Side-chain swaps in a nanobody directed at a ribonuclease P protein

A phenylalanine in a surface loop, set between a helix rich in charged residues and a short stretch of strand, marks the site examined here. The target is the protein component of ribonuclease P from candidate division TM6 bacterium RIFCSPHIGHO2_12_FULL_32_22, and the binder is a nanobody. All structures and binding effects described below are computed, and none has been measured.

Target sequence: MKNRASQFFQFEKREAKEFFRKARSRKKIKGLEILLAPNFLDYGRLLVITPRRAGNAPQRNLIRRRLKHIFFEDKLYEQPFDCVVIVSKDAINLTFQELKEILHEIINNAKKNSQ

Starting nanobody sequence: QVQLVESGGGLVQAGGSLRLSCAASGFIFSASLIAWYRQAPGKEREWVAAISSDESYTRYADSVKGRFTISRDNAKNTVYLQMNSLKPEDTAVYYCNVRELTEEFLLFLYWGQGTQVTVSA

Predicted complex (target, then binder):
């Protein structure tokens, strides 16, 4: 079944509240702060936060677009996590390949254990 | 130790209603995200509904929106699924599910044994 890309990037305020209540793990890698929580829905979602201090609008838009593209094209929504990525100025010049490696490391290396 | 016990299933005519319960035991209920899933014969288990730990937010699969209502009673460690306007395609074993992510990025999924819902035409 084909998934619409937009669904993987939609968080309502109430959903964000639940995310931060459940987020237990966070990591900082090369200027990205990454938070994970169990997925609330039957698929994972991504929220990218680009504060003004992280860069100018074109720079913030570019890194946000690249992170979303990686999340969708590499099917990271199939992993059982909701993910928030907070961008600092130290991350604004990361290459596409570096962003891809970081997202994969965090999301794909998170372990799953069913009982 | 997390335990989940579903109840309230049965045989009902199309258009009827059932109320499912999921009784939970363990220390994580009031902070836990809880969902209902179902599995029809020969099909994969599918997500039905989820409710936030503080009851402020619910989500439903498109196939059940407007007909099913998820709720929880944190004082009784119980989650409910009110199913109205039931259709034969709602026939399935219904499971409740809890998801827990540890600080070491280990995801645990806990399932109940399920309760059968059968909707006759």
């Amino acid at each position: 079944m084909k998934n619409r890309a937009s669904q993987f990037f939609q968080f309502e305020k109430r959903e964000a509240k639940e995310f931060f209540r459940k987020a237990r793990s966070r990591k900082k890698i090369k200027g990205l702060e990454i938070l994970l929580a169990p997925n609330f829905l039957d698929y994972g979602r991504l929220l990218v936060i680009t504060p003004r201090r992280a860069g100018n609008a074109p720079q913030r838009n570019l890194i946000r677009r690249r992170l979303k593209h990686i999340f969708f094209e590499d099917k990271l929504y199939e992993q059982p996590f909701d993910c928030v990525v907070i961008v600092s100025k130290d991350a604004i010049n990361l290459t596409f390949q570096e962003l891809k490696e970081i997202l994969h490391e965090i999301i794909n290396n998170a372990k799953k254990n069913s009982q | 130790q997390v335990q989940l016990v579903e109840s309230g299933g049965g045989l009902v005519q199309a258009g009827g209603s059932l109320r499912l319960s999921c009784a939970a035991s363990g220390f994580i209920f009031s902070a836990s995200l809880i969902a209902w899933y179902r599995q029809a014969p020969g099909k994969e288990r599918e997500w039905v509904a989820a409710i936030s730990s503080d009851e402020s937010y619910t989500r439903y699969a498109d196939s059940v929106k407007g007909r099913f209502t998820i709720s929880r009673d944190n004082a009784k460690n119980t989650v409910y699924l009110q199913m109205n306007s039931l259709k034969p395609e709602d026939t399935a074993v219904y499971y409740c599910n809890v998801r827990e992510l540890t600080e070491e990025f280990l995801l645990f999924l806990y399932w109940g044994q399920g309760t059968q819902v059968t909707v006759s035409a």

Numbering runs sequentially along each chain, without an antibody numbering scheme. At the outset, the binder's Leu33 in CDR1 and Ala50, Tyr57 and Arg59 in CDR2 surround the target's Phe40, while CDR3 reaches across the target's Leu36 and Pro38 to its C-terminal tail. Each design is compared with the parent sequence, meaning the best found up to that point.

Swapping Ala31 to Tyr, Arg59 to Val and Phe105 to Asn is expected to weaken binding. The design has no reliable placement on the target, so only the old contacts offer clues. Arg59 lies against the target's Phe40 and Leu41, and Phe105 against its Ser25, Leu36 and Ala110; the shorter replacements may leave these surfaces uncovered.

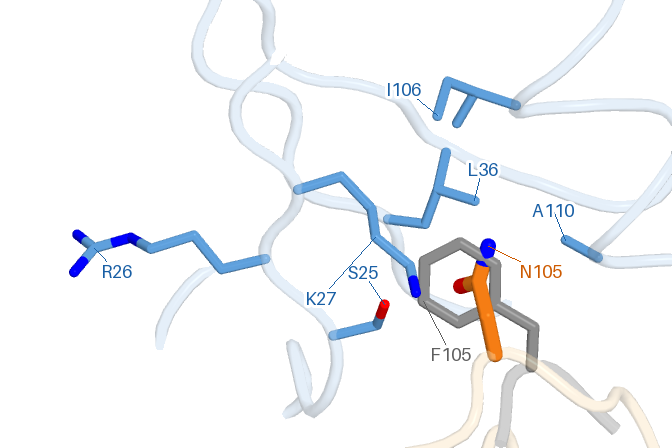
Phe105 to Asn near the target's Ser25, Leu36 and Ala110, with the old side chain gray, the new one orange and target residues blue. In every panel, a dashed line is a polar contact in that particular model; the description keeps to bonds found in a majority of the models.

Compared with the parent sequence, the binder carrying Ile51 to Trp, Thr102 to Val and Leu107 to Phe shows a large loss of predicted affinity. Its pose is uncertain. In the parent, Ile51 only grazes the target's Phe40, Thr102 makes a backbone hydrogen bond to Ser25, and Leu107 rests on Pro38 and Pro80. These contacts do not single out a cause.

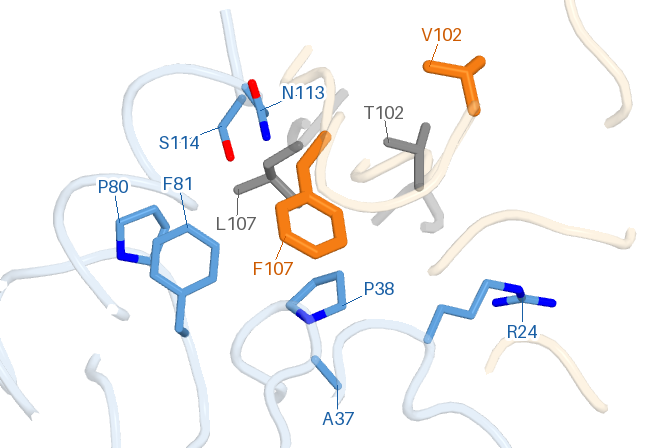
Leu107 to Phe and Thr102 to Val, with the target's Arg24, Pro38, Pro80 and Phe81.

Combining Ala50 to Val, Tyr57 to Arg and Leu106 to Gly is a large loss for predicted binding, and no dependable complex emerges. Ala50 and Tyr57 both meet the target's Phe40, where a branched valine may not fit. Glycine also removes the side chain that touches the target's Lys111.

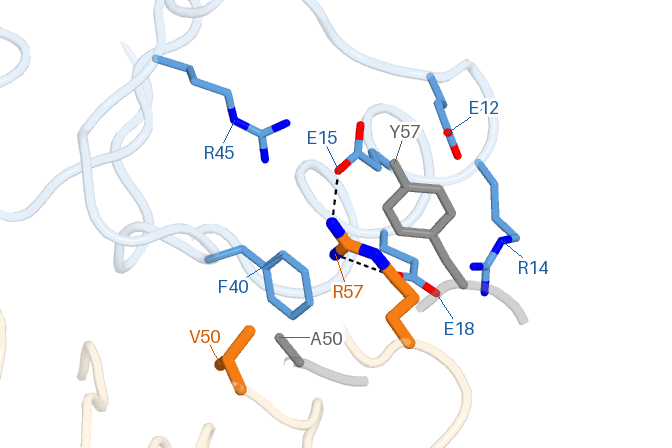
Tyr57 to Arg and Ala50 to Val, with the target's Glu12, Glu15 and Phe40.

The variant with Ile51 to Leu and Arg99 to Phe is modelled to bind far worse, with its position unresolved. Arg99 donates hydrogen bonds to the backbone of the target's Asn39 and Leu41. A phenyl ring cannot do this, which makes it a likelier cause than the conservative swap at the edge of the site.

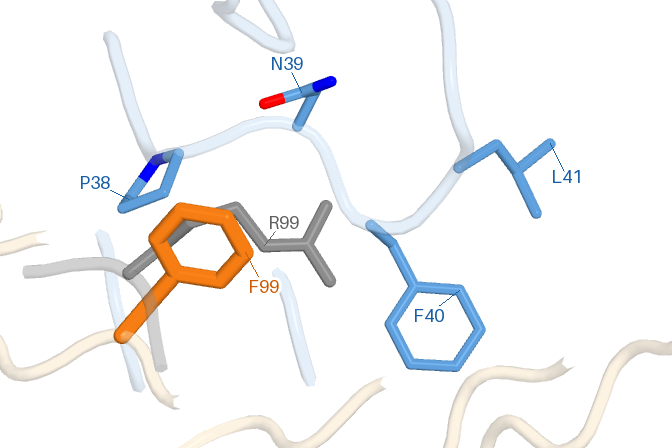
Arg99 to Phe, laid onto the parent's pose, beside the target's Asn39, Phe40 and Leu41.

The binder is next altered by Tyr57 to Val and Leu107 to Thr, and its predicted grip stays about as it was. Valine gives up the hydrogen bond to the target's Glu15 but still touches that residue and Phe40. Threonine loses Pro38 yet keeps the backbone bonds to the target's Lys111 and Asn113. New contacts elsewhere may offset the losses, and the parent is retained.

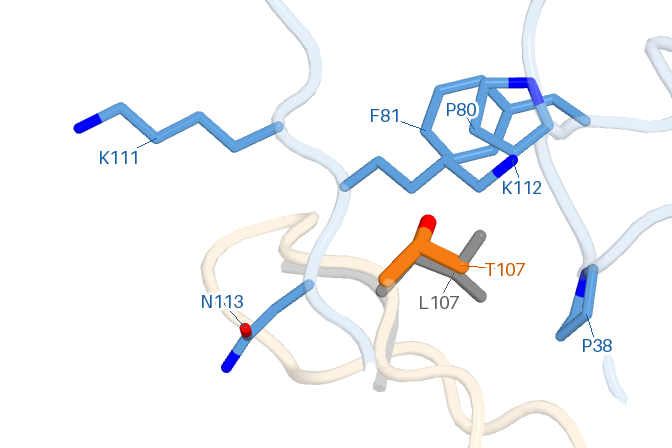
Leu107 to Thr near the target's Pro38, Pro80, Lys111 and Asn113.

When Arg99 to Ser and Leu101 to Tyr are introduced, predicted binding declines sharply and the pose becomes doubtful. Serine is probably too short to reach the target backbone that Arg99 binds. Tyrosine may also crowd the spot where Leu101 meets the target's Leu36, Ala37, Pro38 and Phe81.

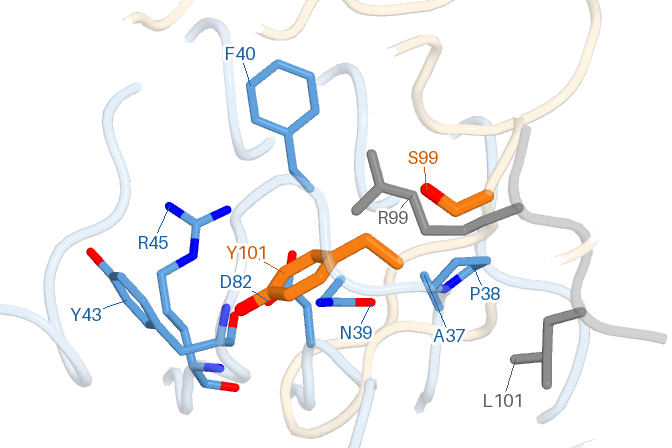
Leu101 to Tyr and Arg99 to Ser, laid onto the parent's pose, near the target's Ala37, Pro38 and Asn39.

Swapping Ala50 to Ile and Ser53 to Trp is expected to weaken binding greatly. No trustworthy arrangement is found, but both swaps put bulk where small residues touch the target. Ala50 abuts the target's Phe40, and Ser53 hydrogen-bonds to its Glu18 in a geometry that tryptophan is unlikely to reproduce.

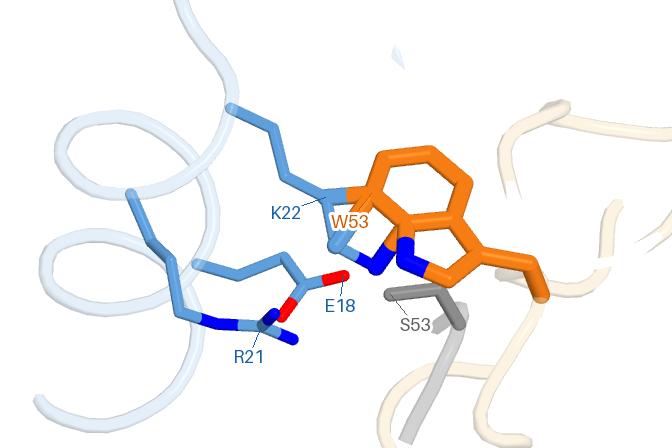
Ser53 to Trp beside the target's Glu18, Arg21 and Lys22.

Relative to the parent sequence, the binder carrying Ser52 to Asn and Leu106 to Lys shows essentially no change in predicted affinity. Asparagine sits more closely against the target's Glu18 than serine does, and residue 106 shifts from the target's Lys111 to its Asn113. Both positions appear to accept these polar residues, but neither swap is kept.

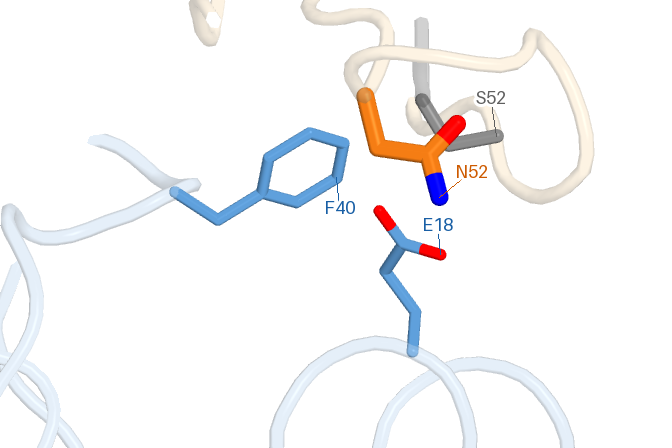
Ser52 to Asn beside the target's Glu18 and Phe40.

Pairing Ala50 to Met with Glu100 to Val is a heavy loss for computed binding, again without a credible pose. Glu100 merely brushes the target's Pro38, so suspicion falls on position 50. Valine, isoleucine and methionine there all accompany large losses, suggesting little room beside the target's Phe40, although none is tested alone.

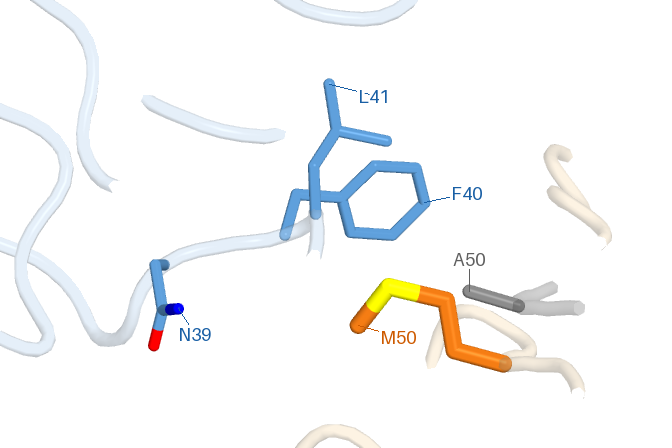
Ala50 to Met beside the target's Asn39, Phe40 and Leu41.

The variant with Arg99 to Lys and Leu101 to Asp is predicted to bind worse, and its placement is unsure. Lysine keeps the charge but lacks the forked guanidinium group suited to bridging backbone carbonyls. Aspartate brings a charge to the target's nonpolar Leu36, Pro38 and Phe81, where shedding water would probably be costly.

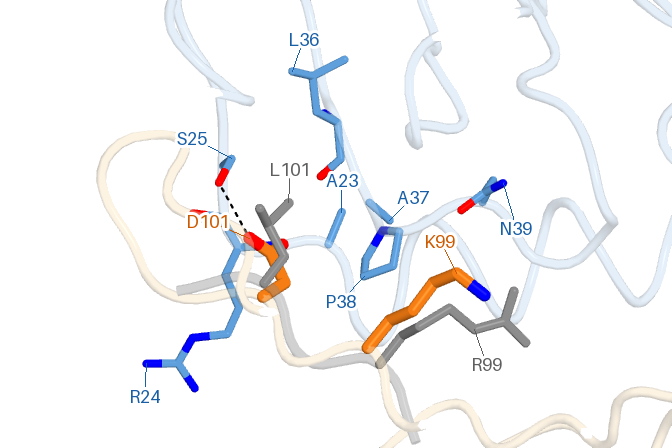
Leu101 to Asp and Arg99 to Lys, with the target's Arg24, Leu36, Pro38 and Asn39.

The binder is then altered by Phe105 to Leu and Phe108 to Tyr, which tightens its modelled grip. Leucine loses the target's Ala110 but keeps Ser25, Leu36 and the backbone bond to Lys111, so a ring seems unnecessary there. Tyrosine retains the target's Asn113 and adds Gln115, polar neighbours that may suit its hydroxyl. This design becomes the parent sequence.

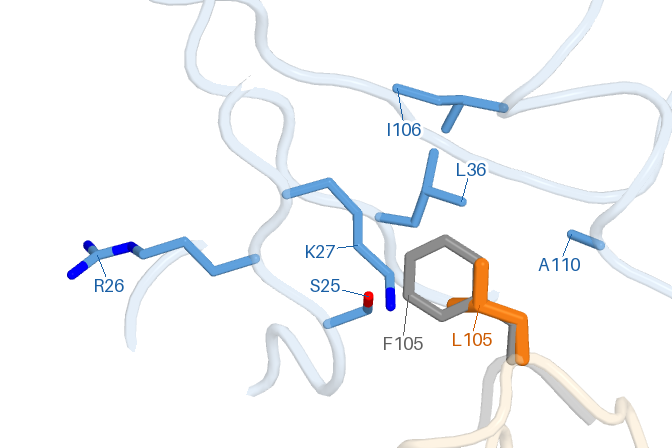
Phe105 to Leu near the target's Ser25, Leu36 and Ala110.

When Leu33 to Ile and Leu107 to Phe are introduced, predicted binding improves. Isoleucine keeps the target's Phe40 and adds Lys22. Phenylalanine extends beyond the target's Pro38 and Pro80 to Phe81 and Lys112, plausibly filling a hydrophobic patch more completely, and the binder's framework Tyr37 gains a hydrogen bond to the target's Asp42. The earlier loss with Phe107 may therefore reflect its companion swaps. Both changes are carried forward.

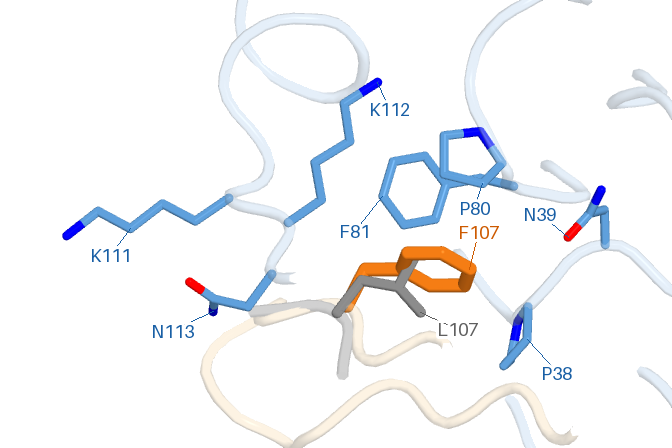
Leu107 to Phe near the target's Pro38, Pro80, Phe81 and Lys112.

Swapping Ala31 to Asp and Leu101 to Val is expected to weaken binding. Aspartate gains a salt bridge with the target's Arg21, but valine loses the target's Leu36, Ala37 and Phe81 along with the backbone bond to Arg24. The new ion pair apparently does not make up for these losses, and the parent stands.

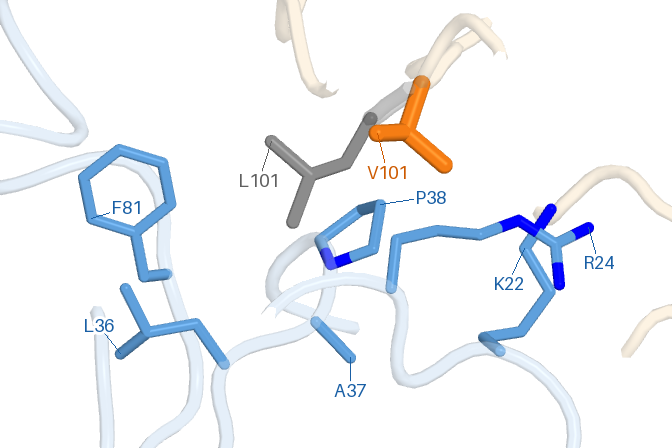
Leu101 to Val among the target's Arg24, Leu36, Pro38 and Phe81.

Against the parent sequence, the binder carrying Arg59 to Lys and Arg99 to Glu shows a steep fall in predicted affinity and cannot be placed with confidence. Arg59 by now forms a salt bridge with the target's Glu15, which lysine could in principle preserve. Glutamate at 99, however, would present acceptors to backbone carbonyls that need a donor, making it the stronger suspect.

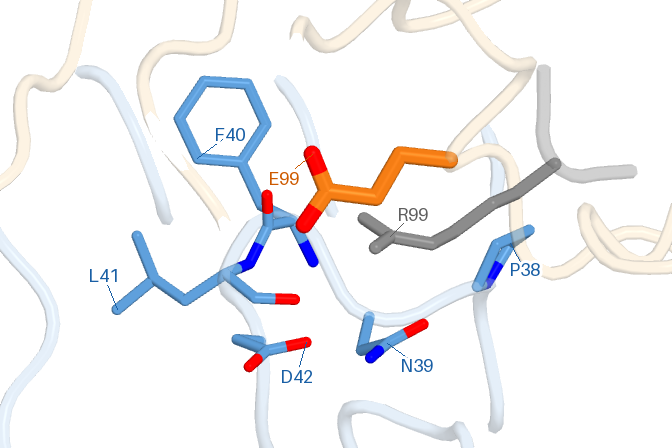
Arg99 to Glu, laid onto the parent's pose, near the target's Asn39, Leu41 and Asp42.

Combining Leu101 to Trp with Phe107 to Leu is a loss for predicted binding. Tryptophan gains a hydrogen bond to the backbone of the target's Lys22 but loses Leu36 and the bond to Arg24. Residue 107 gives up its backbone bonds to the target's Lys111 and Asn113, and the binder's Tyr37 and Arg99 also lose hydrogen bonds. The pair seems to unseat CDR3 and is not kept.

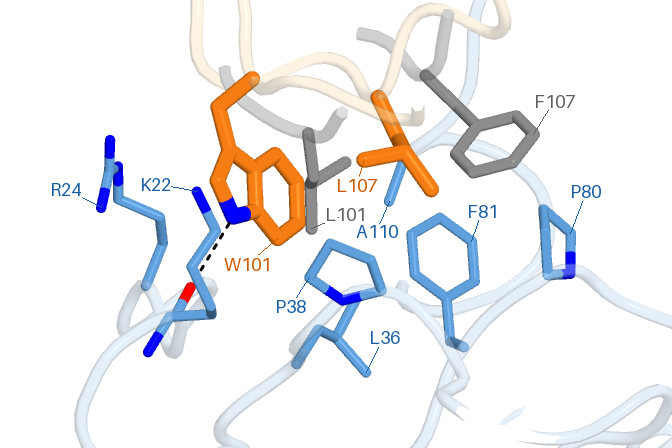
Leu101 to Trp and Phe107 to Leu, with the target's Lys22, Leu36, Pro38 and Phe81.

The variant with Glu100 to Phe, Leu106 to Arg and Leu109 to Gln is computed to bind better. The contacts do not explain why. Residue 100 still only skims the target's Pro38, arginine approaches the like charge of Lys111, and glutamine loses the backbone bonds to the target's Asn113 and Gln115. All three swaps enter the parent sequence.

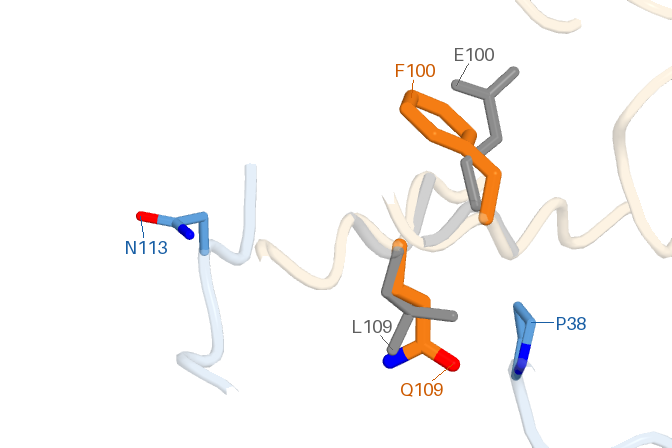
Leu109 to Gln and Glu100 to Phe, with the target's Pro38 and Asn113.

The binder is altered by Ser52 to Thr and Glu103 to Leu, leaving its predicted grip much the same. Threonine trades a hydrogen bond with the target's Glu18 for contact with Phe40, while leucine settles against the target's Arg24. Added packing may balance the lost polar contacts, which include the bond from the binder's Tyr57 to the target's Glu15. The parent is unchanged.

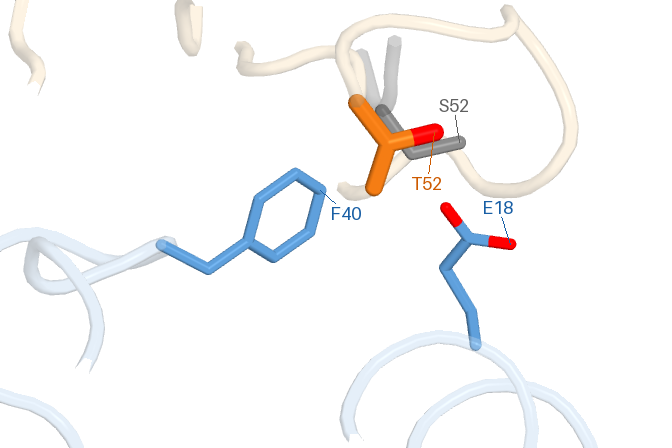
Ser52 to Thr beside the target's Glu18 and Phe40.

When Thr58 to Ser and Leu101 to Gln are introduced, modelled binding improves. Residue 58 remains marginal to the target's Phe40. Glutamine keeps the target's Arg24 and Pro38 and hydrogen-bonds to Ser25, while the binder's Phe107 moves onto the Leu36 and Ala37 that Leu101 vacates and also reaches Ala110. A neutral polar residue at 101 may thus work when a neighbour covers the hydrophobic surface. Both swaps are adopted.

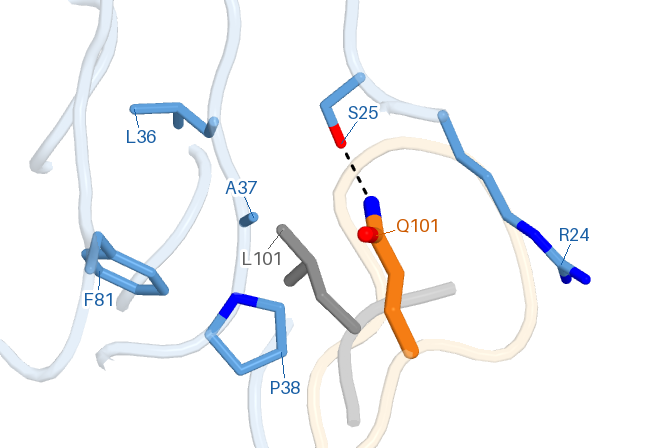
Leu101 to Gln near the target's Arg24, Ser25, Leu36 and Pro38.

Swapping Phe100 to Tyr and Phe107 to Leu is expected to weaken binding severely. Residue 100 stays peripheral, but leucine loses the target's Leu36, Ala37, Phe81 and Ala110, and the binder's Gln101 loses its bond to the target's Ser25. With glutamine at 101, the patch probably depends on the ring at 107. The parent is retained.

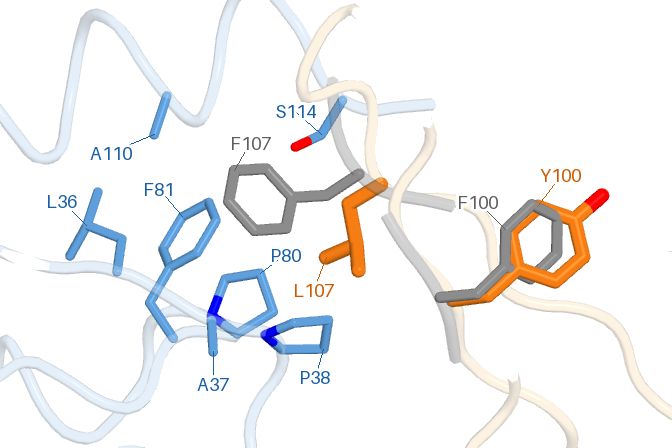
Phe107 to Leu and Phe100 to Tyr, with the target's Leu36, Pro38, Phe81 and Ala110.

The best design overall is the one that introduces Ser58 and Gln101, inheriting Ile33, Phe100, Leu105, Arg106, Phe107, Tyr108 and Gln109. It is predicted to bind far better than the starting nanobody, and its interface is modelled with confidence.

Final nanobody sequence: QVQLVESGGGLVQAGGSLRLSCAASGFIFSASIIAWYRQAPGKEREWVAAISSDESYSRYADSVKGRFTISRDNAKNTVYLQMNSLKPEDTAVYYCNVRFQTEELRFYQYWGQGTQVTVSA

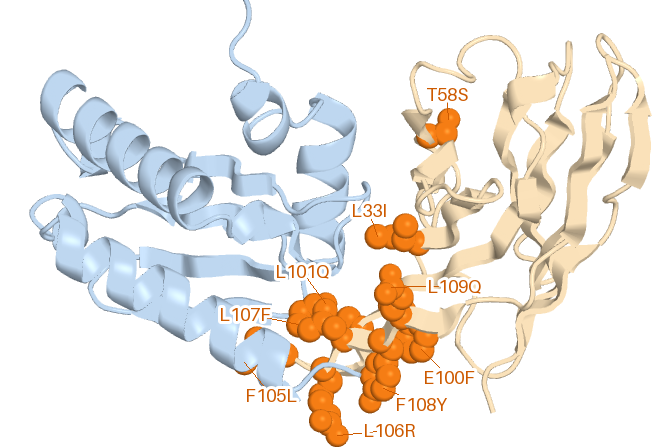
The whole final complex, with the target pale blue, the binder pale orange and side chains that differ from the start as orange spheres.

Because the swaps come in groups, the preferences of this target remain inferences. Around its Phe40 loop, the predictions favor a small alanine at binder position 50, an aliphatic residue at 33, and arginine at 99 to donate hydrogen bonds to the backbone. The framework residues Tyr37 and Trp47 cover the target's Asp42. Along the helix, the binder's Ser53, Tyr57 and Arg59 supply polar partners for the target's Glu18 and Glu15, with some latitude at positions 52 and 57.

On the target's hydrophobic patch of Leu36, Ala37, Pro38 and Phe81, the predictions favor phenylalanine at binder position 107, paired with glutamine at 101 facing the target's Ser25. Leucine suffices at 105, and polar residues at 106, 108 and 109 suit the target's tail. They disfavor enlarging Ala50, replacing Arg99 even with lysine, placing bulk at 53, putting an acid, valine or a large ring at 101, and returning Phe107 to leucine.